Target, an ABM domain-containing protein from Actinomycetes: MTPVSLTGRLVCATRADADLVEQLLPDHIALTRAEPGCLSFAVTRRIDEPLVWDVDELFDGEGSFRAHQARVAASEWGRRTAAIRRDYVVVGLG

Starting binder, a nanobody (VHH): QVQLVETGGGLVQPGGSLRLSCTASGFTFKDYAMTWYRQAPGKQRELVAVISAKGNYTNYTDSVRGRFTISRDNTKNMVYLQMNSLKPEDTAVYYCNVHSRPSWGQGTQVTVSS

Folding the sequences together gives this model.
Amino acid sequence: MTPVSLTGRLVCATRADADLVEQLLPDHIALTRAEPGCLSFAVTRRIDEPLVWDVDELFDGEGSFRAHQARVAASEWGRRTAAIRRDYVVVGLG
Amino acid sequence: QVQLVETGGGLVQPGGSLRLSCTASGFTFKDYAMTWYRQAPGKQRELVAVISAKGNYTNYTDSVRGRFTISRDNTKNMVYLQMNSLKPEDTAVYYCNVHSRPSWGQGTQVTVSS
């Protein structure tokens, strides 16, 4: 089994986008951490760039990662933050 | 600032056991998966074991499966590697790491010699 890692940044263009992220993020984190196969999930606002969050995700395999992507796409988080820029690198997909 | 301090290495005979410890600071330890790596002389650093943030999932490289056990204590910000049935090929410097982050401690030397 090959863990799937996603690292990167969530980059808001405006303060309004950042406020939306702050509002929705606690539930998104809680739901993701409850997913089967989520090994870790951290989304941490940068002190030096307050419109930017560091994103660090680890899943036990491609199946869990794909299930996560599907849940996010159908979620309030996914719909309302869809336009916010994501600079991600994914490792471990076969 | 992430700090990782590895201890517990030493010289041991083949078939012996060692328990490595890693103290972590500078991040919310309980939220991150942790990994042990090792680097033998002249070799690239290789993954040895991984443990999920909650500690409910572990995995190992094939050469150590069944001999090594990774564990963690989120109240002490510590991760451990219990190494049993040690072989000369396990000789390396061992490093812990917070997954997906490029921050390394000095490591701890494990030498397995007959």

The site lay across the target's strands, around L39, S40, A42, D56 and L58, with R33 on a helix and M1 and D60 in loops. Numbering is sequential along each chain and follows no antibody scheme.

In the starting binder's CDR1, D31 formed a salt bridge with target R33, Y32 rested on target A42 and D56, and the A33 backbone hydrogen-bonded to target S40. In CDR2, S52, A53 and Y57 gathered around target L39, while N59 reached target M1. H99 in CDR3 lay against target L58.

All structures and binding effects described here were predicted by computation, and none was measured. Each variant was made from the best design so far, the parent, and replaced it only if predicted affinity was higher.

## Variant 1: D31E, S52A, H99G

Together, D31E, S52A and H99G raised predicted affinity, and all were carried forward. E31 kept the salt bridge with target R33, and A52 stayed against target L39. G99 gave up most of histidine's contact with target L58, but neighbouring S100 gained hydrogen bonds to target D56 and E57. Removing the ring may have let CDR3 settle against that strand.

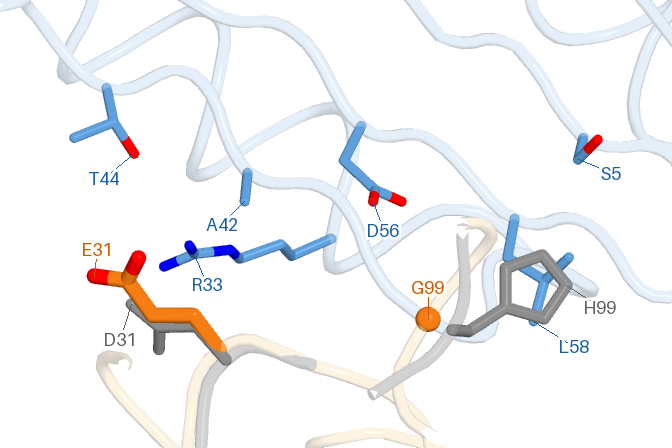
D31E and H99G near target R33, D56 and L58, with old side chains gray, new ones orange and target residues blue. In every panel, a dashed line is a polar contact in that particular model; the text follows the consensus of the predictions, so the two can differ.

## Variant 2: A33I, G99S

With A33I and G99S, predicted affinity was much lower. In the parent, A33 had touched target L39 and hydrogen-bonded to S40, while G99 grazed target D56 and L58. The variant could not be placed reliably. Both replacements added bulk, so crowding was a plausible cause.

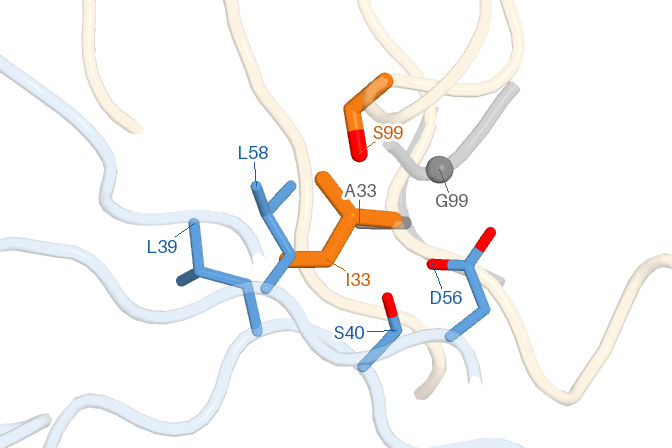
A33I and G99S laid onto the parent's pose, beside target L39, S40, D56 and L58.

## Variant 3: Y32T, R101I

The replacements Y32T and R101I sharply lowered predicted affinity and left the binding geometry uncertain. Threonine lacked the ring that had covered target A42 and D56, and isoleucine lacked the charge behind R101's salt bridge with target D56. Either loss could have been responsible.

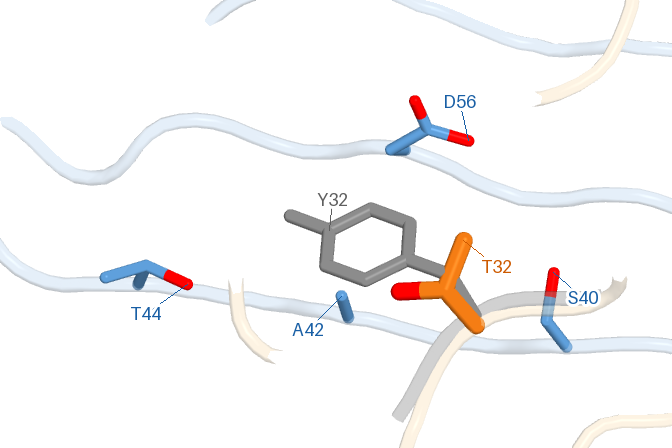
Y32T laid onto the parent's pose, near target A42, T44 and D56.

## Variant 4: Y32F, A33V, V50L

Predicted affinity was far lower after Y32F, A33V and V50L, and no dependable complex emerged. Although chemically conservative, these replacements removed a hydroxyl near target D56, added branching beside target L39 and S40, and lengthened a side chain touching target M1 and L39. This stretch may have had little room for reshaping.

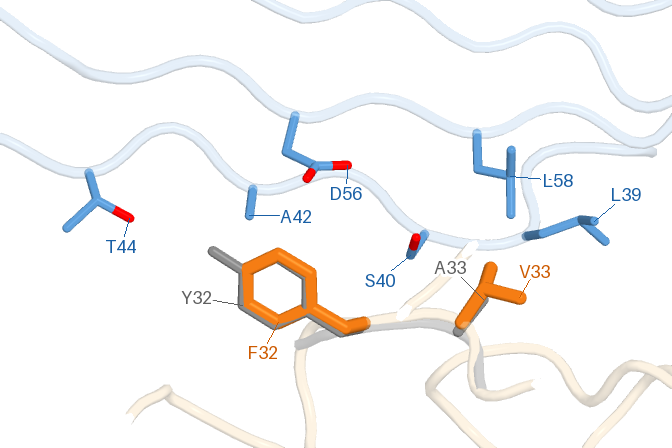
A33V and Y32F overlaid on the parent's pose, with target L39, S40, A42 and D56.

## Variant 5: E31W, A52F

Introducing E31W and A52F gave much lower predicted affinity, with no trustworthy placement of the binder. Tryptophan could not supply the charge that had paired with target R33, and phenylalanine may have been too large for alanine's place against target L39.

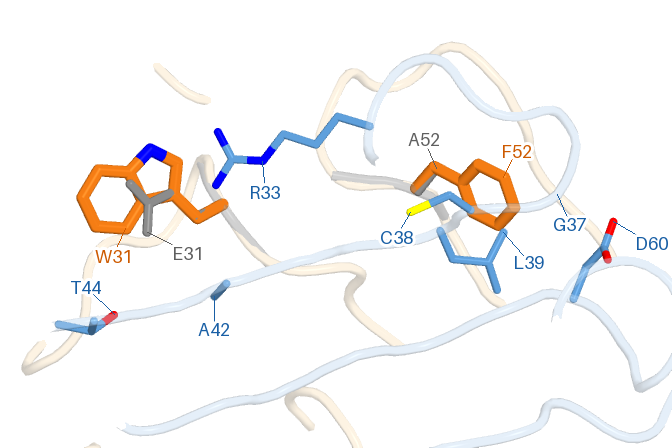
E31W and A52F overlaid on the parent's pose, near target R33 and L39.

## Variant 6: Y57V, R101K

The variant carrying Y57V and R101K had lower predicted affinity. Y57 had lain across target L39 and D60, and R101 had paired with target D56. Valine offered less surface, and lysine kept the charge in a different shape, but the new pose was too uncertain to show which mattered.

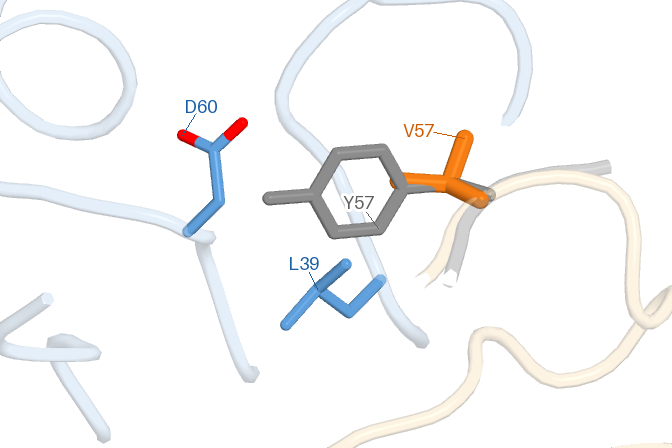
Y57V beside target L39 and D60.

## Variant 7: A53W, N56D

A53W and N56D made predicted affinity much higher, and both passed into the parent. Like alanine, W53 touched target S40 and shared a backbone hydrogen bond with L39, but it also reached target R33. An indole offers a broad face to an arginine side chain, which probably helped here.

The binder's residue 56 had no lasting target contact before or after, although its contribution was not tested separately. The gain came despite S100 losing its hydrogen bonds to target D56 and E57.

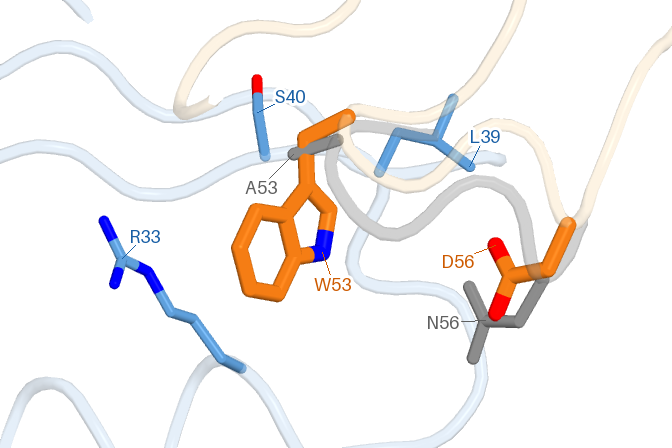
A53W and N56D with target R33, L39 and S40.

## Variant 8: A52S, G99R

Predicted affinity fell steeply with A52S and G99R. S52 still touched target L39, and R99 formed a salt bridge with target D56, where glycine had only brushed L58. These contacts did not explain the loss. Fitting a large charged group there may have cost more than the bridge returned.

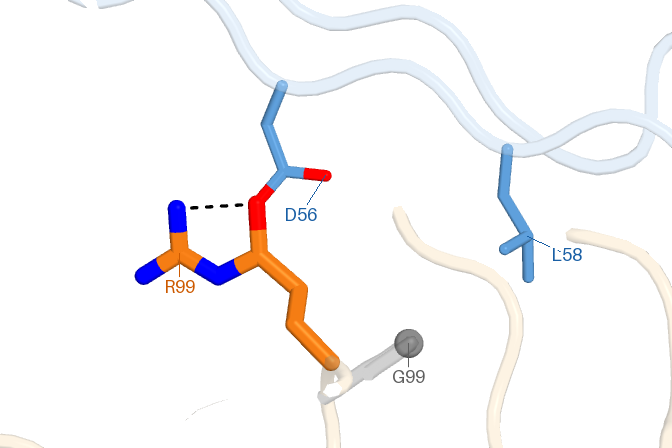
G99R near target D56 and L58.

## Variant 9: S100G, P102N

Combining S100G with P102N produced higher predicted affinity and a new parent. Serine's hydrogen bond to target S5 gave way to glancing contact with S5 and L58, while binder position 102 made no persistent contact in either form. With no contact gained, a freer CDR3 backbone was one possible explanation.

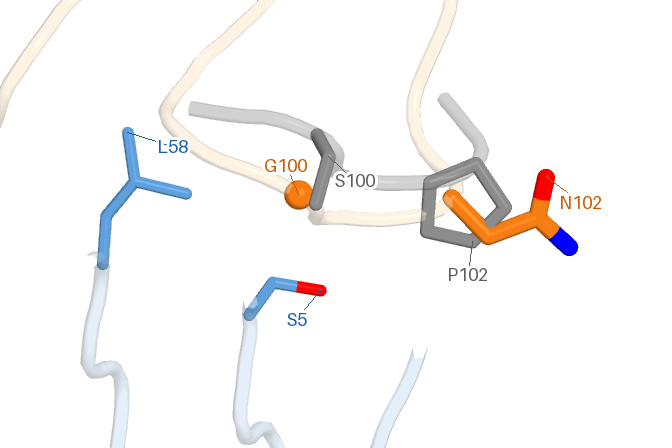
S100G and P102N with target S5 and L58.

## Variant 10: Y32D, G99A

Y32D and G99A left predicted affinity far below the parent's. D32 lost tyrosine's contacts with target A42 and D56, whose negative charge may have repelled it. A99 met target L39, whereas glycine had skimmed L58.

The whole binder shifted. Y57 gained contacts with target P36 and G37 and a hydrogen bond to D60, but A33 lost its bond to target S40, A52 left target L39, and W53 left target R33.

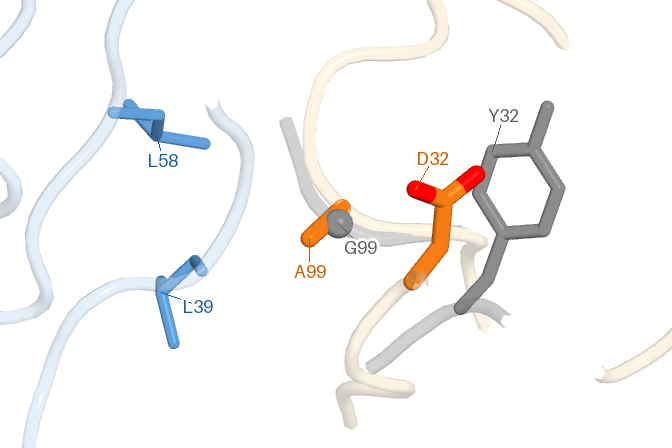
Y32D and G99A with target L39 and L58, the parent laid onto the variant's pose.

## Variant 11: Y32G, V50L

Much lower predicted affinity followed Y32G and V50L, and the binder had no well-defined position. Glycine removed the ring that had rested on target A42 and D56. Leucine enlarged a side chain that had lightly touched target M1, L39 and L58. Losing the ring seemed the likelier cause, though V50L had also featured in variant 4.

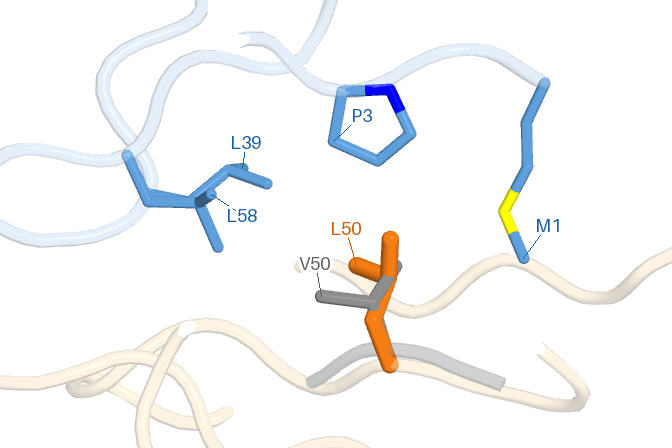
V50L laid onto the parent's pose, among target M1, P3, L39 and L58.

## Variant 12: A33R, N59V, G99R

With A33R, N59V and G99R, predicted affinity dropped a long way. Arginines replaced very small residues near target L39, S40 and L58, and valine replaced the asparagine touching target M1. No reliable pose was found, so overcrowding by the arginines remained an inference.

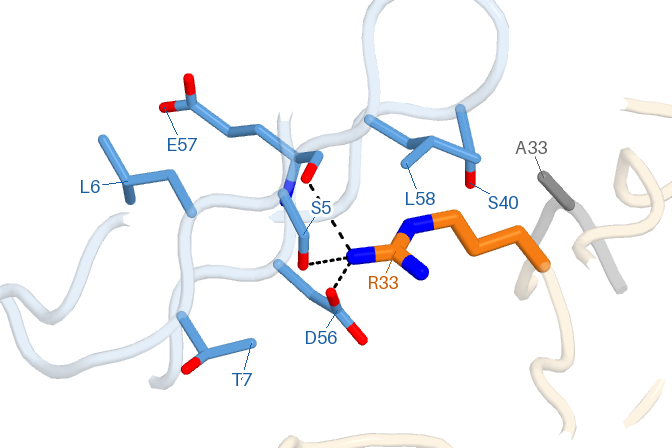
The binder's A33R near target S5, T7, S40, D56 and L58.

## Variant 13: E31G, V50I

The pair E31G and V50I greatly lowered predicted affinity. G31 made backbone hydrogen bonds to target S40 and F41, I50 sat more firmly on target L39, and A33 gained packing against target S40. However, the salt bridge with target R33 disappeared, as did W53's contact with target S40. The new contacts apparently did not compensate.

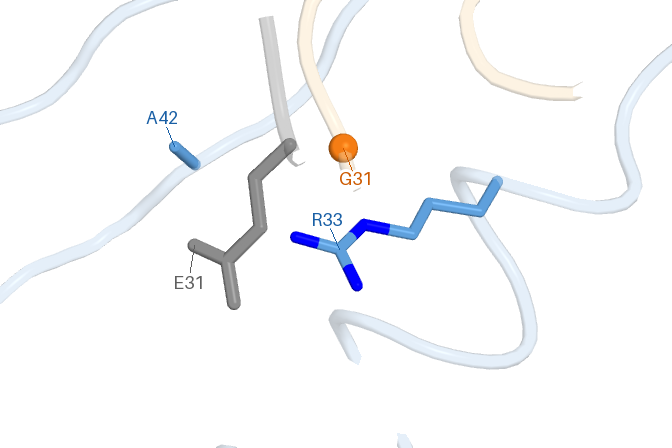
E31G near target R33 and A42.

## Variant 14: K54R, R101G

Predicted affinity was higher with K54R and R101G, and both were kept. Binder position 54 had no sustained target contact with either residue. G101 lost the salt bridge with target D56 and only grazed it, but the G100 backbone gained a hydrogen bond to that aspartate. A more flexible loop may have approached the strand better, though an effect of K54R could not be excluded.

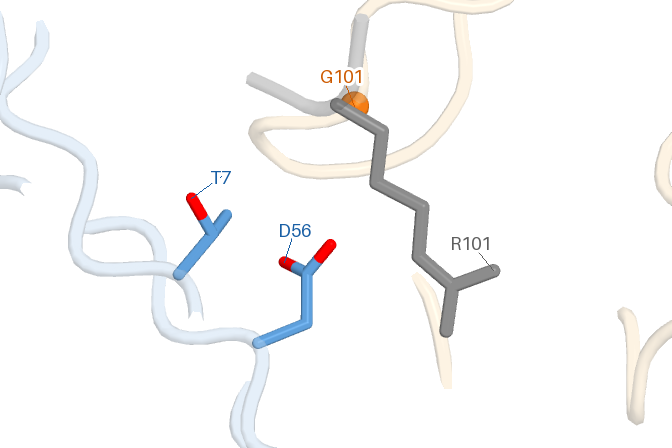
R101G near target T7 and D56.

## Variant 15: Y57F, N59Q

Y57F and N59Q resulted in lower predicted affinity. F57 still lay on target L39 and D60, and Q59 still touched target M1, so the contacts offered no clear reason. Tyrosine's hydroxyl may have suited the nearby acid, or the shorter amide may have fitted better.

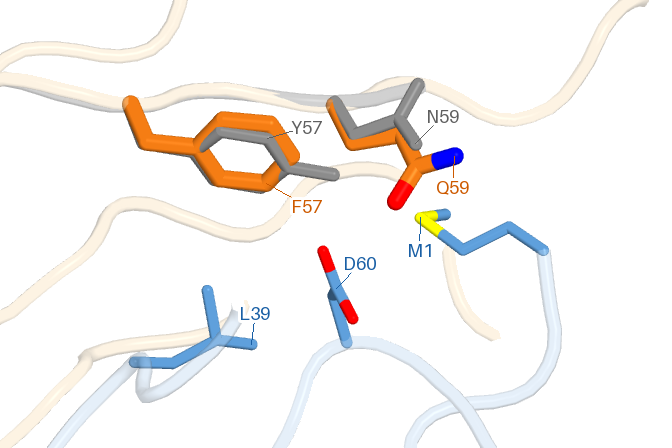
Y57F and N59Q with target M1, L39 and D60.

## Variant 16: A52M, W53D

After A52M and W53D, predicted affinity was much lower and the complex was poorly defined. Aspartate might have paired with target R33, but it lacked the broad surface that W53 had laid against that arginine and S40. Methionine may also have crowded alanine's spot beside target L39.

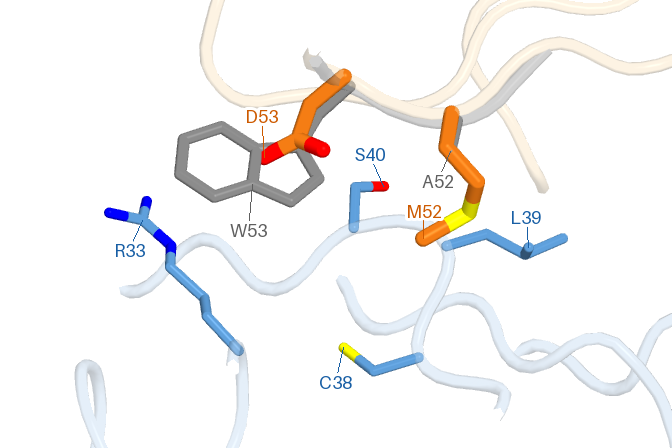
W53D and A52M overlaid on the parent's pose, near target R33, L39 and S40.

## Variant 17: E31R, W53S

E31R with W53S brought a large fall in predicted affinity. R31 put a positive charge close to target R33 in place of the salt bridge. S53 kept the backbone bond to target L39 and added a side-chain hydrogen bond there, but lost tryptophan's packing on target R33 and S40. Repulsion and lost surface could both have contributed.

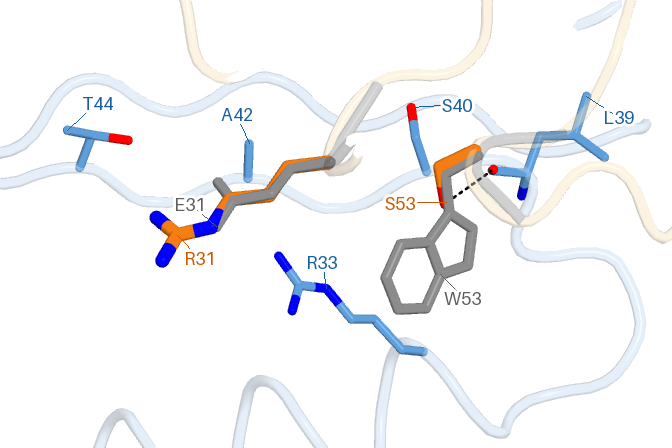
E31R and W53S near target R33, L39 and S40.

## Variant 18: G99L, G100F

Predicted affinity was far lower for G99L and G100F. Where glycine had made only faint contact, L99 touched target S5, T7, D56, E57 and L58. F100 rested on target D56 but lost the backbone hydrogen bond to it. The extra contact may have come at the expense of a loop shape that glycine allowed.

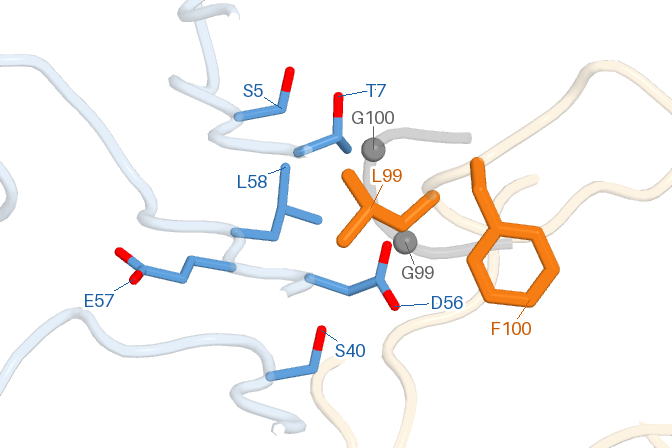
G99L and G100F among target S5, T7, D56, E57 and L58.

## The resulting design

The best design was variant 14, with much higher predicted affinity than the starting binder. It carried D31E, S52A, A53W, K54R, N56D, H99G, S100G, R101G and P102N.

Final sequence: QVQLVETGGGLVQPGGSLRLSCTASGFTFKEYAMTWYRQAPGKQRELVAVIAWRGDYTNYTDSVRGRFTISRDNTKNMVYLQMNSLKPEDTAVYYCNVGGGNSWGQGTQVTVSS

Its interface was modelled with confidence. CDR1 and CDR2 covered target R33, L39, S40 and A42, and the G100 backbone bonded to target D56. V50, N59 and framework L47 gathered around target M1, with L47 also touching target P3.

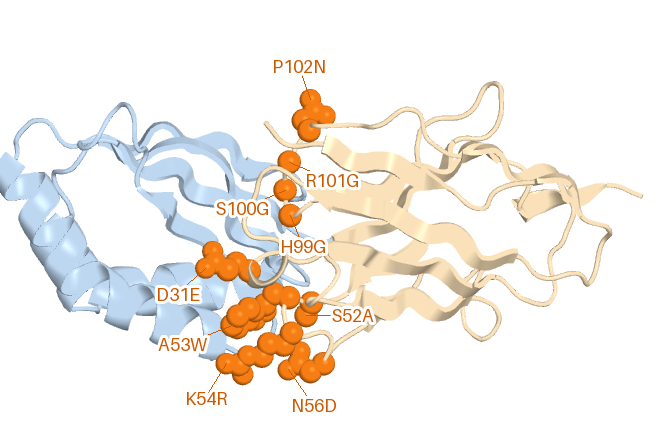
The final complex, with the target pale blue, the binder pale orange and side chains that differ from the start as orange spheres.

## What this target wants

Replacements always came in groups, so each positional preference is an inference. Around target R33, the predictions favored an acid at binder position 31 for the salt bridge and tryptophan at 53 for broad packing. They also favored tyrosine at 32, over target A42 and D56, and at 57, over target L39 and D60. Near target M1, nothing tried improved on V50 and N59.

Elsewhere the predictions favored small side chains: alanine at binder positions 33 and 52, beside the backbone hydrogen bonds to target S40 and L39, and glycine at 99 through 101, near target D56. They argued against bulk at 33, 52, 99 or 100, against removing or reversing the charge at 31, and against giving up the rings at 32, 53 or 57. In CDR3, a small, flexible loop was favored over larger side chains, even when those added packing or a salt bridge.